# Side-chain preferences of a minibinder against thiamine-phosphate synthase

This site on thiamine-phosphate synthase from Bacillaceae sets several isoleucines and a proline among many acidic side chains. A binder has to cover the nonpolar surface while leaving the neighboring carboxylates either water or a polar partner.

Target sequence: MVFNRESLAVYFILGSQNVKDKDPLFILEEALKGGISCFQFREKGFSAKSGSEKYDLARQMQKLCHQYRVPFFVNDDLELAINLNADGIHVGQDDIPVNQIREIAPETMKIGLSTTSVEEAIEAARLGVDYIGVGPIFPTMTKSDAKAPISLSGIQKIRNAVSDIPIVAIGGIELTDVVSVRKAGADGVAVISAISLADEPQLAAQAFVNLSANQ

Starting binder, 70 residues: QEFRPPGNSSGSKNAYAWVFNLVADAGGDVDADDEAARKAFWAGFREASRSWPDLTYYERLARYIELRKQ

A model of the two together, with the target as the first chain:
């Protein structure tokens, strides 16, 4: 599956814990119909599936993404990413080190790394990852963590420090933020609930895509 | 695509324990504590894998391990 900077335009993140009473495969297909450009499987938290249930959901989501020619990423779980032959893996600062992933994973597997500071972004660039996630940008309704939002100026500082690396902005991003986030230097936006909990996920995804294309 | 059930190392911060069990299960032997030997093993695997674009990761690993025995 082709992955490049344009794949970051509308980056959708979903696991079974991100939908209320709806089928996560239905939500994903609606988002794919809306024109999302990249997908990350993120099955994490209190009620997350594990073992064969996690694998079976990920495999079905991967098959669906590939039917729409959308790259499929796995969050955190290198074993799952290898088992599925995922297009890529995305990790945070406290997950498996990038150098270990590169040593073991197929050469074709793309690597994304979450960053929250200029220092982390510079190190990510030195490690040669395929893209960085930058956030949280805005306050979010998700469970509190210790990291403060970095706002639009945080994106600008990181973009200036690592001018060539693709950047996807994440954390508290709504449709009305897309233009300003891209103007700050992000190549795209990553969202969860803005699509997964929308009344019409296909139309929500389409709206993100339309704003990204007009830039 | 060949199914292989996830091991207990799901979500681990250290992939080496999981993957060395995988190597051992395929009949291979690599010393996790010898950094040079470890890096040479995986570099050789990546190089050999380029000849087998149609195999799964696990099929490539098993074939590579078998070739190393010769």
């Amino acid at each position: 599956m082709v992955f490049n900077r344009e794949s970051l335009a509308v980056y959708f993140i979903l696991g079974s814990q991100n939908v209320k009473d709806k089928d996560p495969l239905f939500i994903l297909e609606e988002a794919l119909k809306g024109g999302i450009s990249c997908f990350q499987f993120r099955e994490k938290g209190f009620s997350a599936k594990s073992g064969s249930e996690k694998y079976d959901l990920a495999r079905q989501m991967q098959k669906l993404c590939h039917q729409y020619r959308v790259p499929f990423f796995v969050n955190d779980d290198l074993e799952l990413a290898i088992n599925l032959n995922a297009d890529g893996i995305h990790v945070g600062q406290d997950d498996i080190p990038v150098n270990q992933i590169r040593e073991i994973a197929p050469e074709t597997m793309k690597i994304g790394l979450s960053t929250t500071s200029v220092e982390e972004a510079i190190e990510a660039a030195r490690l040669g990852v395929d893209y960085i996630g930058v956030g949280p940008i805005f306050p979010t309704m998700t469970k509190s963590d210790a990291k403060a939002p970095i706002s639009l100026s945080g994106i600008q500082k990181i973009r200036n420090a690592v001018s060539d690396i693709p950047i996807v902005a994440i954390g508290g991003i709504e449709l009305t933020d897309v233009v300003s986030v891209r103007k700050a230097g992000a190549d795209g936006v990553a969202v969860i609930s803005a699509i997964s909990l929308a009344d019409e996920p296909q139309l929500a995804a389409q709206a993100f895509v339309n704003l990204s294309a007009n830039q | 695509q060949e199914f292989r059930p996830p091991g207990n190392s799901s979500g681990s911060k250290n992939a080496y324990a999981w993957v060395f069990n995988l190597v051992a299960d395929a009949g291979g032997d690599v010393d996790a504590d010898d950094e040079a030997a470890r890096k040479a093993f995986w570099a050789g695997f990546r190089e050999a894998s380029r000849s087998w674009p149609d195999l799964t990761y696990y099929e490539r690993l098993a074939r590579y391990i078998e070739l190393r025995k010769q």

Every structure and effect described here comes from computational modelling of the interface, not from measurement.

The binder meets the target with an N-terminal loop and three helices. Each variant makes one replacement in the working design, meaning the best design so far.

1. Y57W enlarges a helix 3 aromatic that rests against target I82 and P106 and hydrogen-bonds to the backbone of I104. The replacement is predicted to be neutral and is not kept. The pose shifts, and tryptophan retains those contacts while also packing against I104. Either ring seems able to supply a nonpolar face and a hydrogen-bond donor.

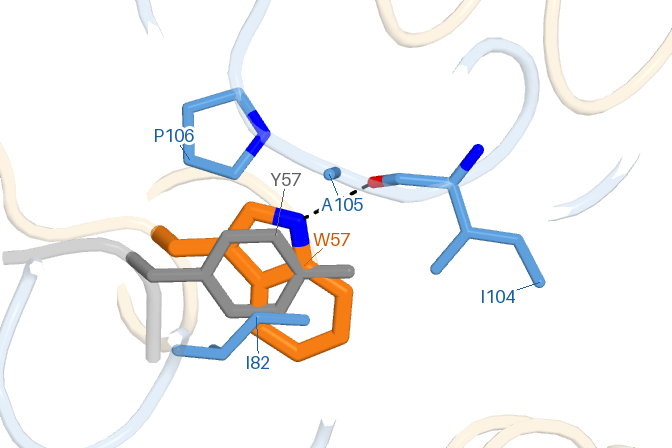
Y57W beside target I82, I104, A105 and P106, with the old side chain gray, the new one orange and target residues blue. Here and below, any dashes link polar atoms that lie close in one sampled model; the text counts only contacts that most of the models share.

2. R4V puts a small branched side chain in place of a loop arginine that has no stable partner on the target. Predicted affinity is essentially unchanged, so arginine stays. The binder shifts, but valine finds no partner either, suggesting that this positive charge contributes little despite the acidic site.

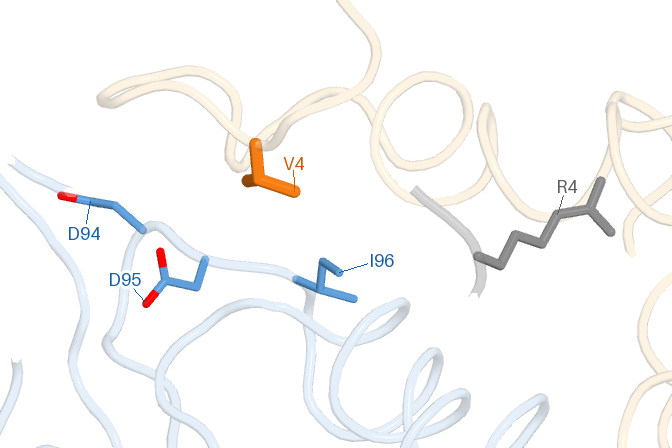
R4V, with the old binder superimposed on the new pose and target D94, D95 and I96 shown.

3. R4N exchanges the same unengaged arginine for a short, polar amide. This too is predicted to be neutral and is set aside. Asparagine forms no lasting contact, as expected of a position outside the interface.

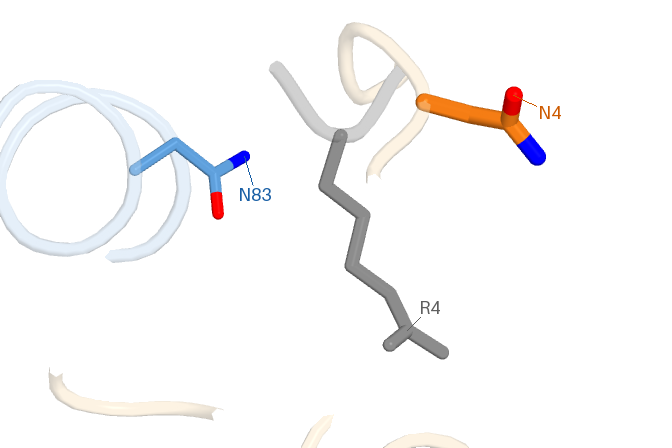
R4N, shown with target N83.

4. S12N lengthens a loop serine that only grazes target I96. The variant is predicted to bind about as well as the working design, which stands. In a shifted pose, asparagine brushes target D94, D95 and I96, probably too lightly to matter.

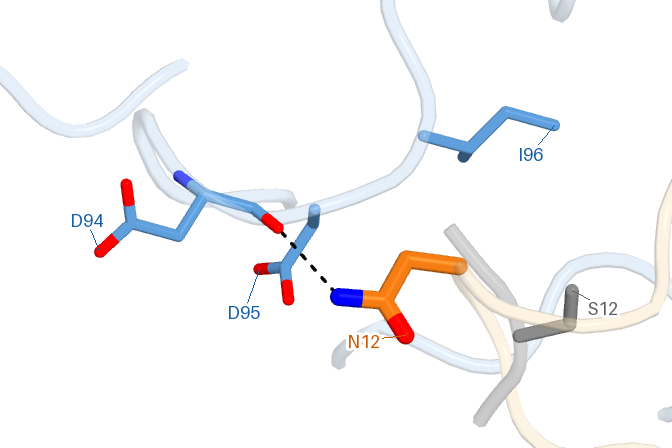
S12N, shown with target D94, D95 and I96.

5. R38L removes the charge of a helix 2 arginine that forms a salt bridge with target E103. Predicted affinity decreases, and arginine is retained. The variant cannot be placed reliably on the target, so its contacts are unknown. Loss of the charge pair is a plausible cause, since leucine cannot complement a carboxylate.

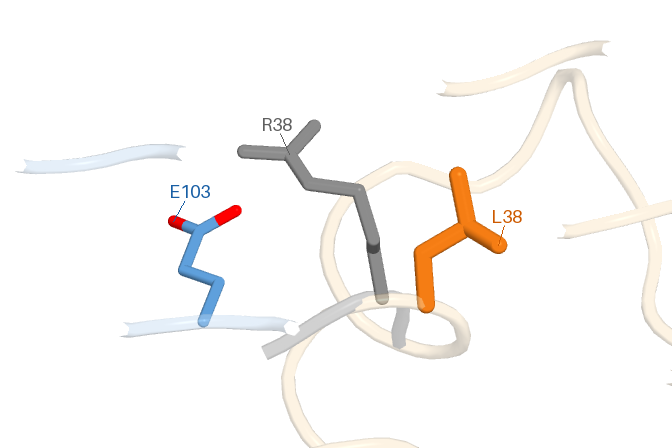
R38L, shown with target E103.

6. Y57A strips away the ring that covers target I82 and P106, along with the hydroxyl available to the I104 backbone. The predicted loss is large, and the variant is dropped. No dependable pose emerges, but a methyl group presumably leaves this nonpolar patch uncovered and cannot replace the hydrogen bond.

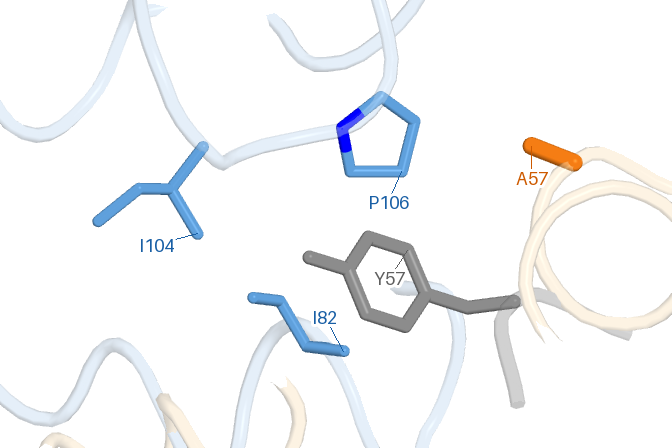
Y57A overlaid on the earlier design's pose, with target I82, I104 and P106.

7. Y57D substitutes a short acid for that same tyrosine at target I82, I104 and P106. It is predicted to be strongly deleterious, so tyrosine remains. The binding geometry is again uncertain. Like alanine, aspartate lacks the ring, which is the simplest shared explanation, and its charge may also be unwelcome near an acidic surface.

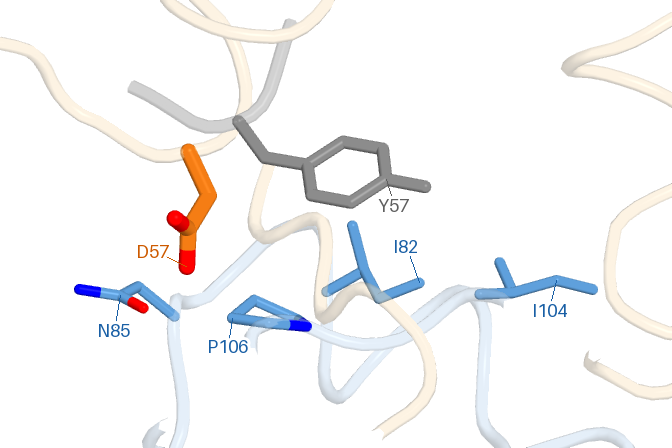
Y57D overlaid on the earlier design's pose, with target I82, N85, I104 and P106.

8. P5Y replaces a loop proline that has only glancing contact with target E79 and N83. Predicted affinity increases, and this becomes the working design. Tyrosine lies against target G51, Y55, D77, E79 and L80 and hydrogen-bonds to D77. As the pose adjusts, binder P6 meets target E79, binder S12 bonds to the backbone of target D76, and binder A15 moves from target I96 to L78. The gain could come from the added contacts, from freeing the loop of a proline's backbone constraint, or from both.

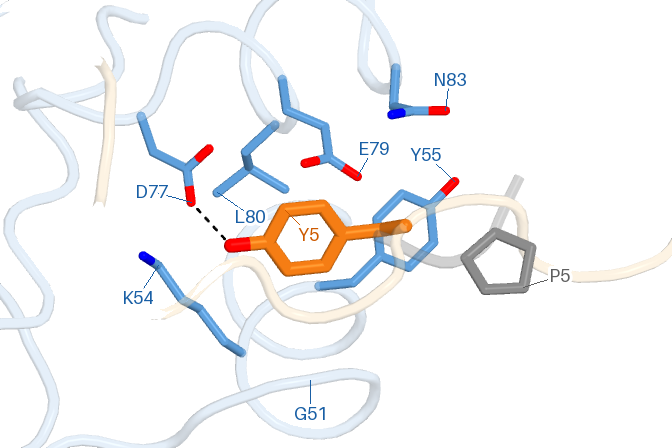
P5Y, shown with target G51, Y55, D77, E79, L80 and N83.

9. W42L shrinks a helix 2 side chain that sits against target E103 and I104. The variant is predicted to bind better and is carried forward. Leucine keeps both partners. Binder A15 returns to target I96 and regains a backbone hydrogen bond to Q100, while binder R46 settles against target E107. The binder's S12, A15 and R38 lose their respective contacts with target D76, L78 and E103. Leucine may cover the same patch with less bulk, letting the helices seat more comfortably.

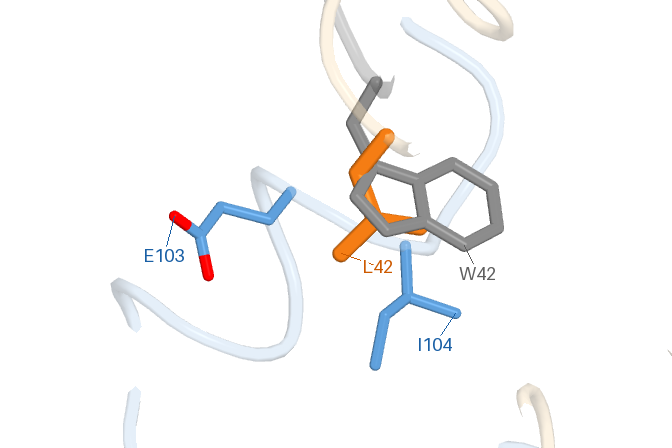
W42L, shown with target E103 and I104.

10. R4M puts a flexible, uncharged side chain at the loop arginine, which now skims target Y55 and N83. Predicted affinity holds level, and the working design is unchanged. Methionine makes no persistent contact, and binder P6 loses its packing with target E79. Position 4 again appears indifferent to side-chain chemistry.

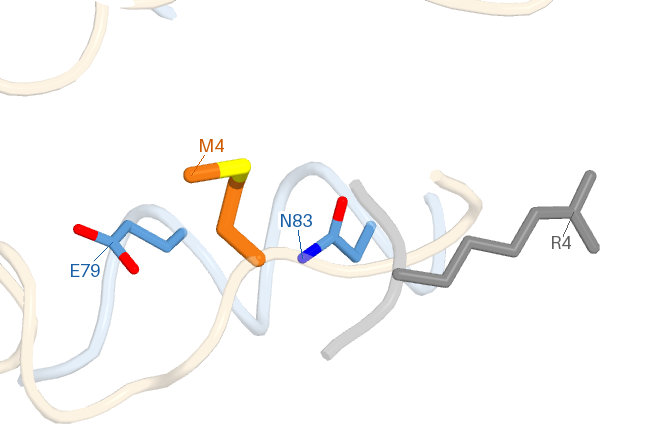
R4M, with the old binder superimposed on the new pose and target E79 and N83 shown.

11. A15S adds a hydroxyl to a helix 1 alanine that contacts target I96 and bonds through its backbone to Q100. The result is a predicted loss, so alanine stays. The backbone bond survives a shift in pose, but the I96 contact disappears and binder L42 parts from target I104. A polar group probably suits this small nonpolar space poorly.

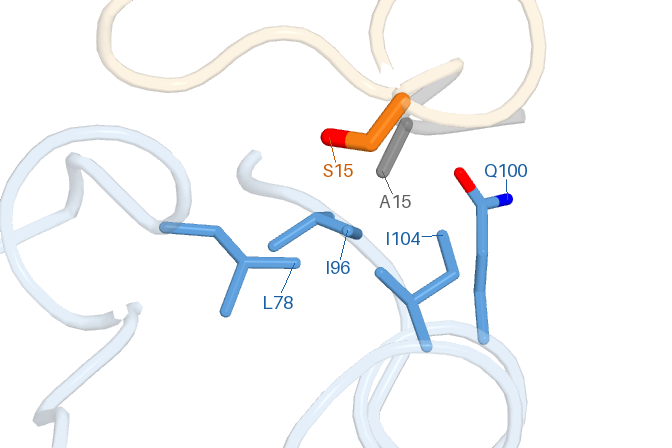
A15S, shown with target L78, I96, Q100 and I104.

12. W18R introduces a positive charge where a helix 1 tryptophan lies across target E79 and I82. Predicted affinity is much lower, and the replacement is discarded. Arginine contacts E79 and forms a salt bridge with it, but leaves I82, which binder Y58 picks up in the shifted pose. Binder V19 and L42 both lose target I104, and binder A15 loses its bond to target Q100. One exposed charge pair apparently cannot make up for a broad ring that helps position the whole interface.

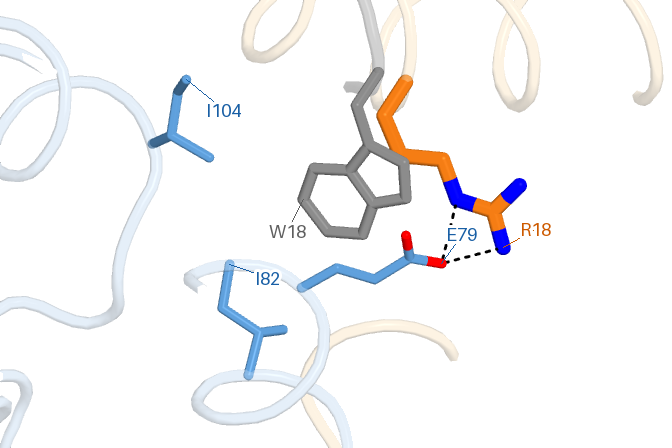
W18R, shown with target E79, I82 and I104.

13. Y57W is now made in a binder carrying Y5 and L42, where the tyrosine covers target I82, I104 and P106 and bonds to the I104 backbone. Here it is predicted to be beneficial and joins the working design. Tryptophan preserves those interactions, while binder R46 gains a salt bridge with target E107 and binder R50 packs against the same glutamate. The larger ring may help seat helix 2. Its neutral result in variant 1 suggests that the benefit depends on the intervening replacements.

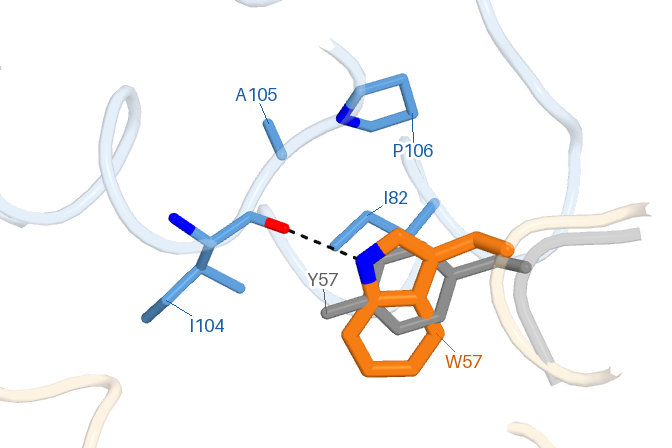
Y57W, shown with target I82, I104, A105 and P106.

14. S10H places an imidazole at a loop serine that just reaches target K54. There is no appreciable predicted gain or loss, and serine is kept. Histidine hydrogen-bonds to K54, but such a bond on a loop may do little more than replace bonds to water.

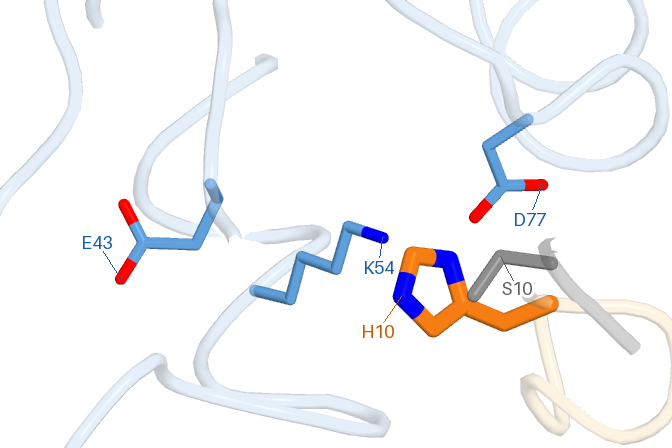
S10H, shown with target E43, K54 and D77.

15. Y5L removes the loop ring that contacts target G51, Y55, E79 and L80 and hydrogen-bonds to D77. Predicted affinity is about the same, and the working design keeps tyrosine. Leucine merely grazes E79, so the contacts do not explain the result. The gain in variant 8 may owe more to removing proline than to adding tyrosine, or the later replacements may have made these contacts dispensable.

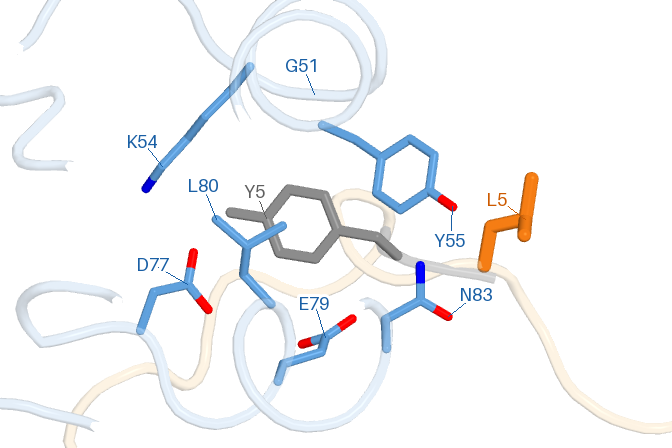
Y5L, shown with target G51, Y55, D77, E79 and L80.

16. S10K puts a positive charge at the serine lying at the edge of target K54. The replacement is predicted to be neutral and is not adopted. The two lysines sit close together, while binder S9 gains a backbone hydrogen bond to target E79. That bond may offset the repulsion, or water may screen the charges.

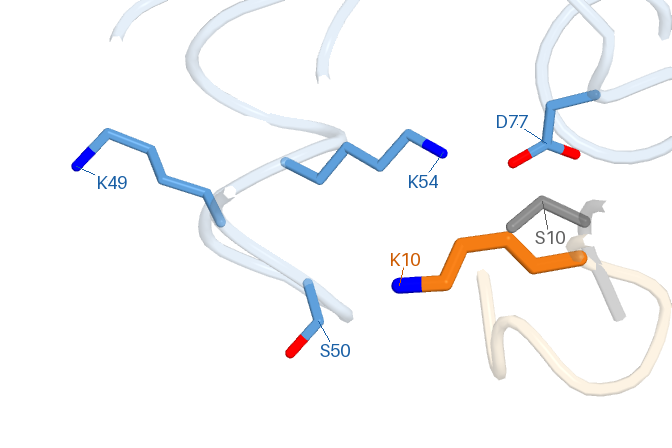
S10K, shown with target K49, S50, K54 and D77.

The best design overall is variant 13, which combines P5Y, W42L and Y57W. It is predicted to bind far better than the start, and its interface is modelled with confidence.

Final binder: QEFRYPGNSSGSKNAYAWVFNLVADAGGDVDADDEAARKAFLAGFREASRSWPDLTWYERLARYIELRKQ

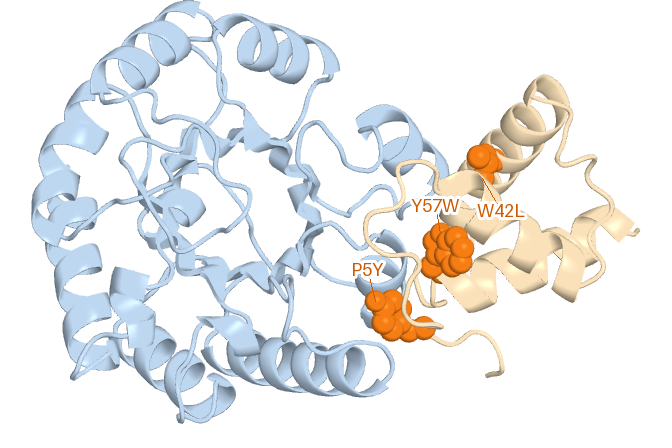
The whole final complex, with the target pale blue, the binder pale orange and side chains that differ from the start as orange spheres.

The predictions favor a binder that covers target I82, I96, I104 and P106 with nonpolar side chains of suitable size. Binder position 57 calls for a large aromatic that can donate a hydrogen bond to the target's I104 backbone, with tryptophan preferred once Y5 and L42 are present. Position 18 favors tryptophan over arginine, position 15 alanine over serine, and position 42 leucine over tryptophan. Binder Y16 and V19 also contact target I104, and binder Y58 bonds to target N83, though no variant tests them.

Around this core, the modelled interface pairs binder R46 and R50 with target E107. Arginine is also favored over leucine at position 38 in the starting binder, although it has no steady contact in the final complex. The loop is more permissive: tyrosine or leucine serves at position 5, and the replacements at 4, 10 and 12 make little predicted difference. The changes to avoid are a small or acidic residue at 57, a hydroxyl at 15, a return to proline at 5, and trading the ring at 18 for a salt bridge.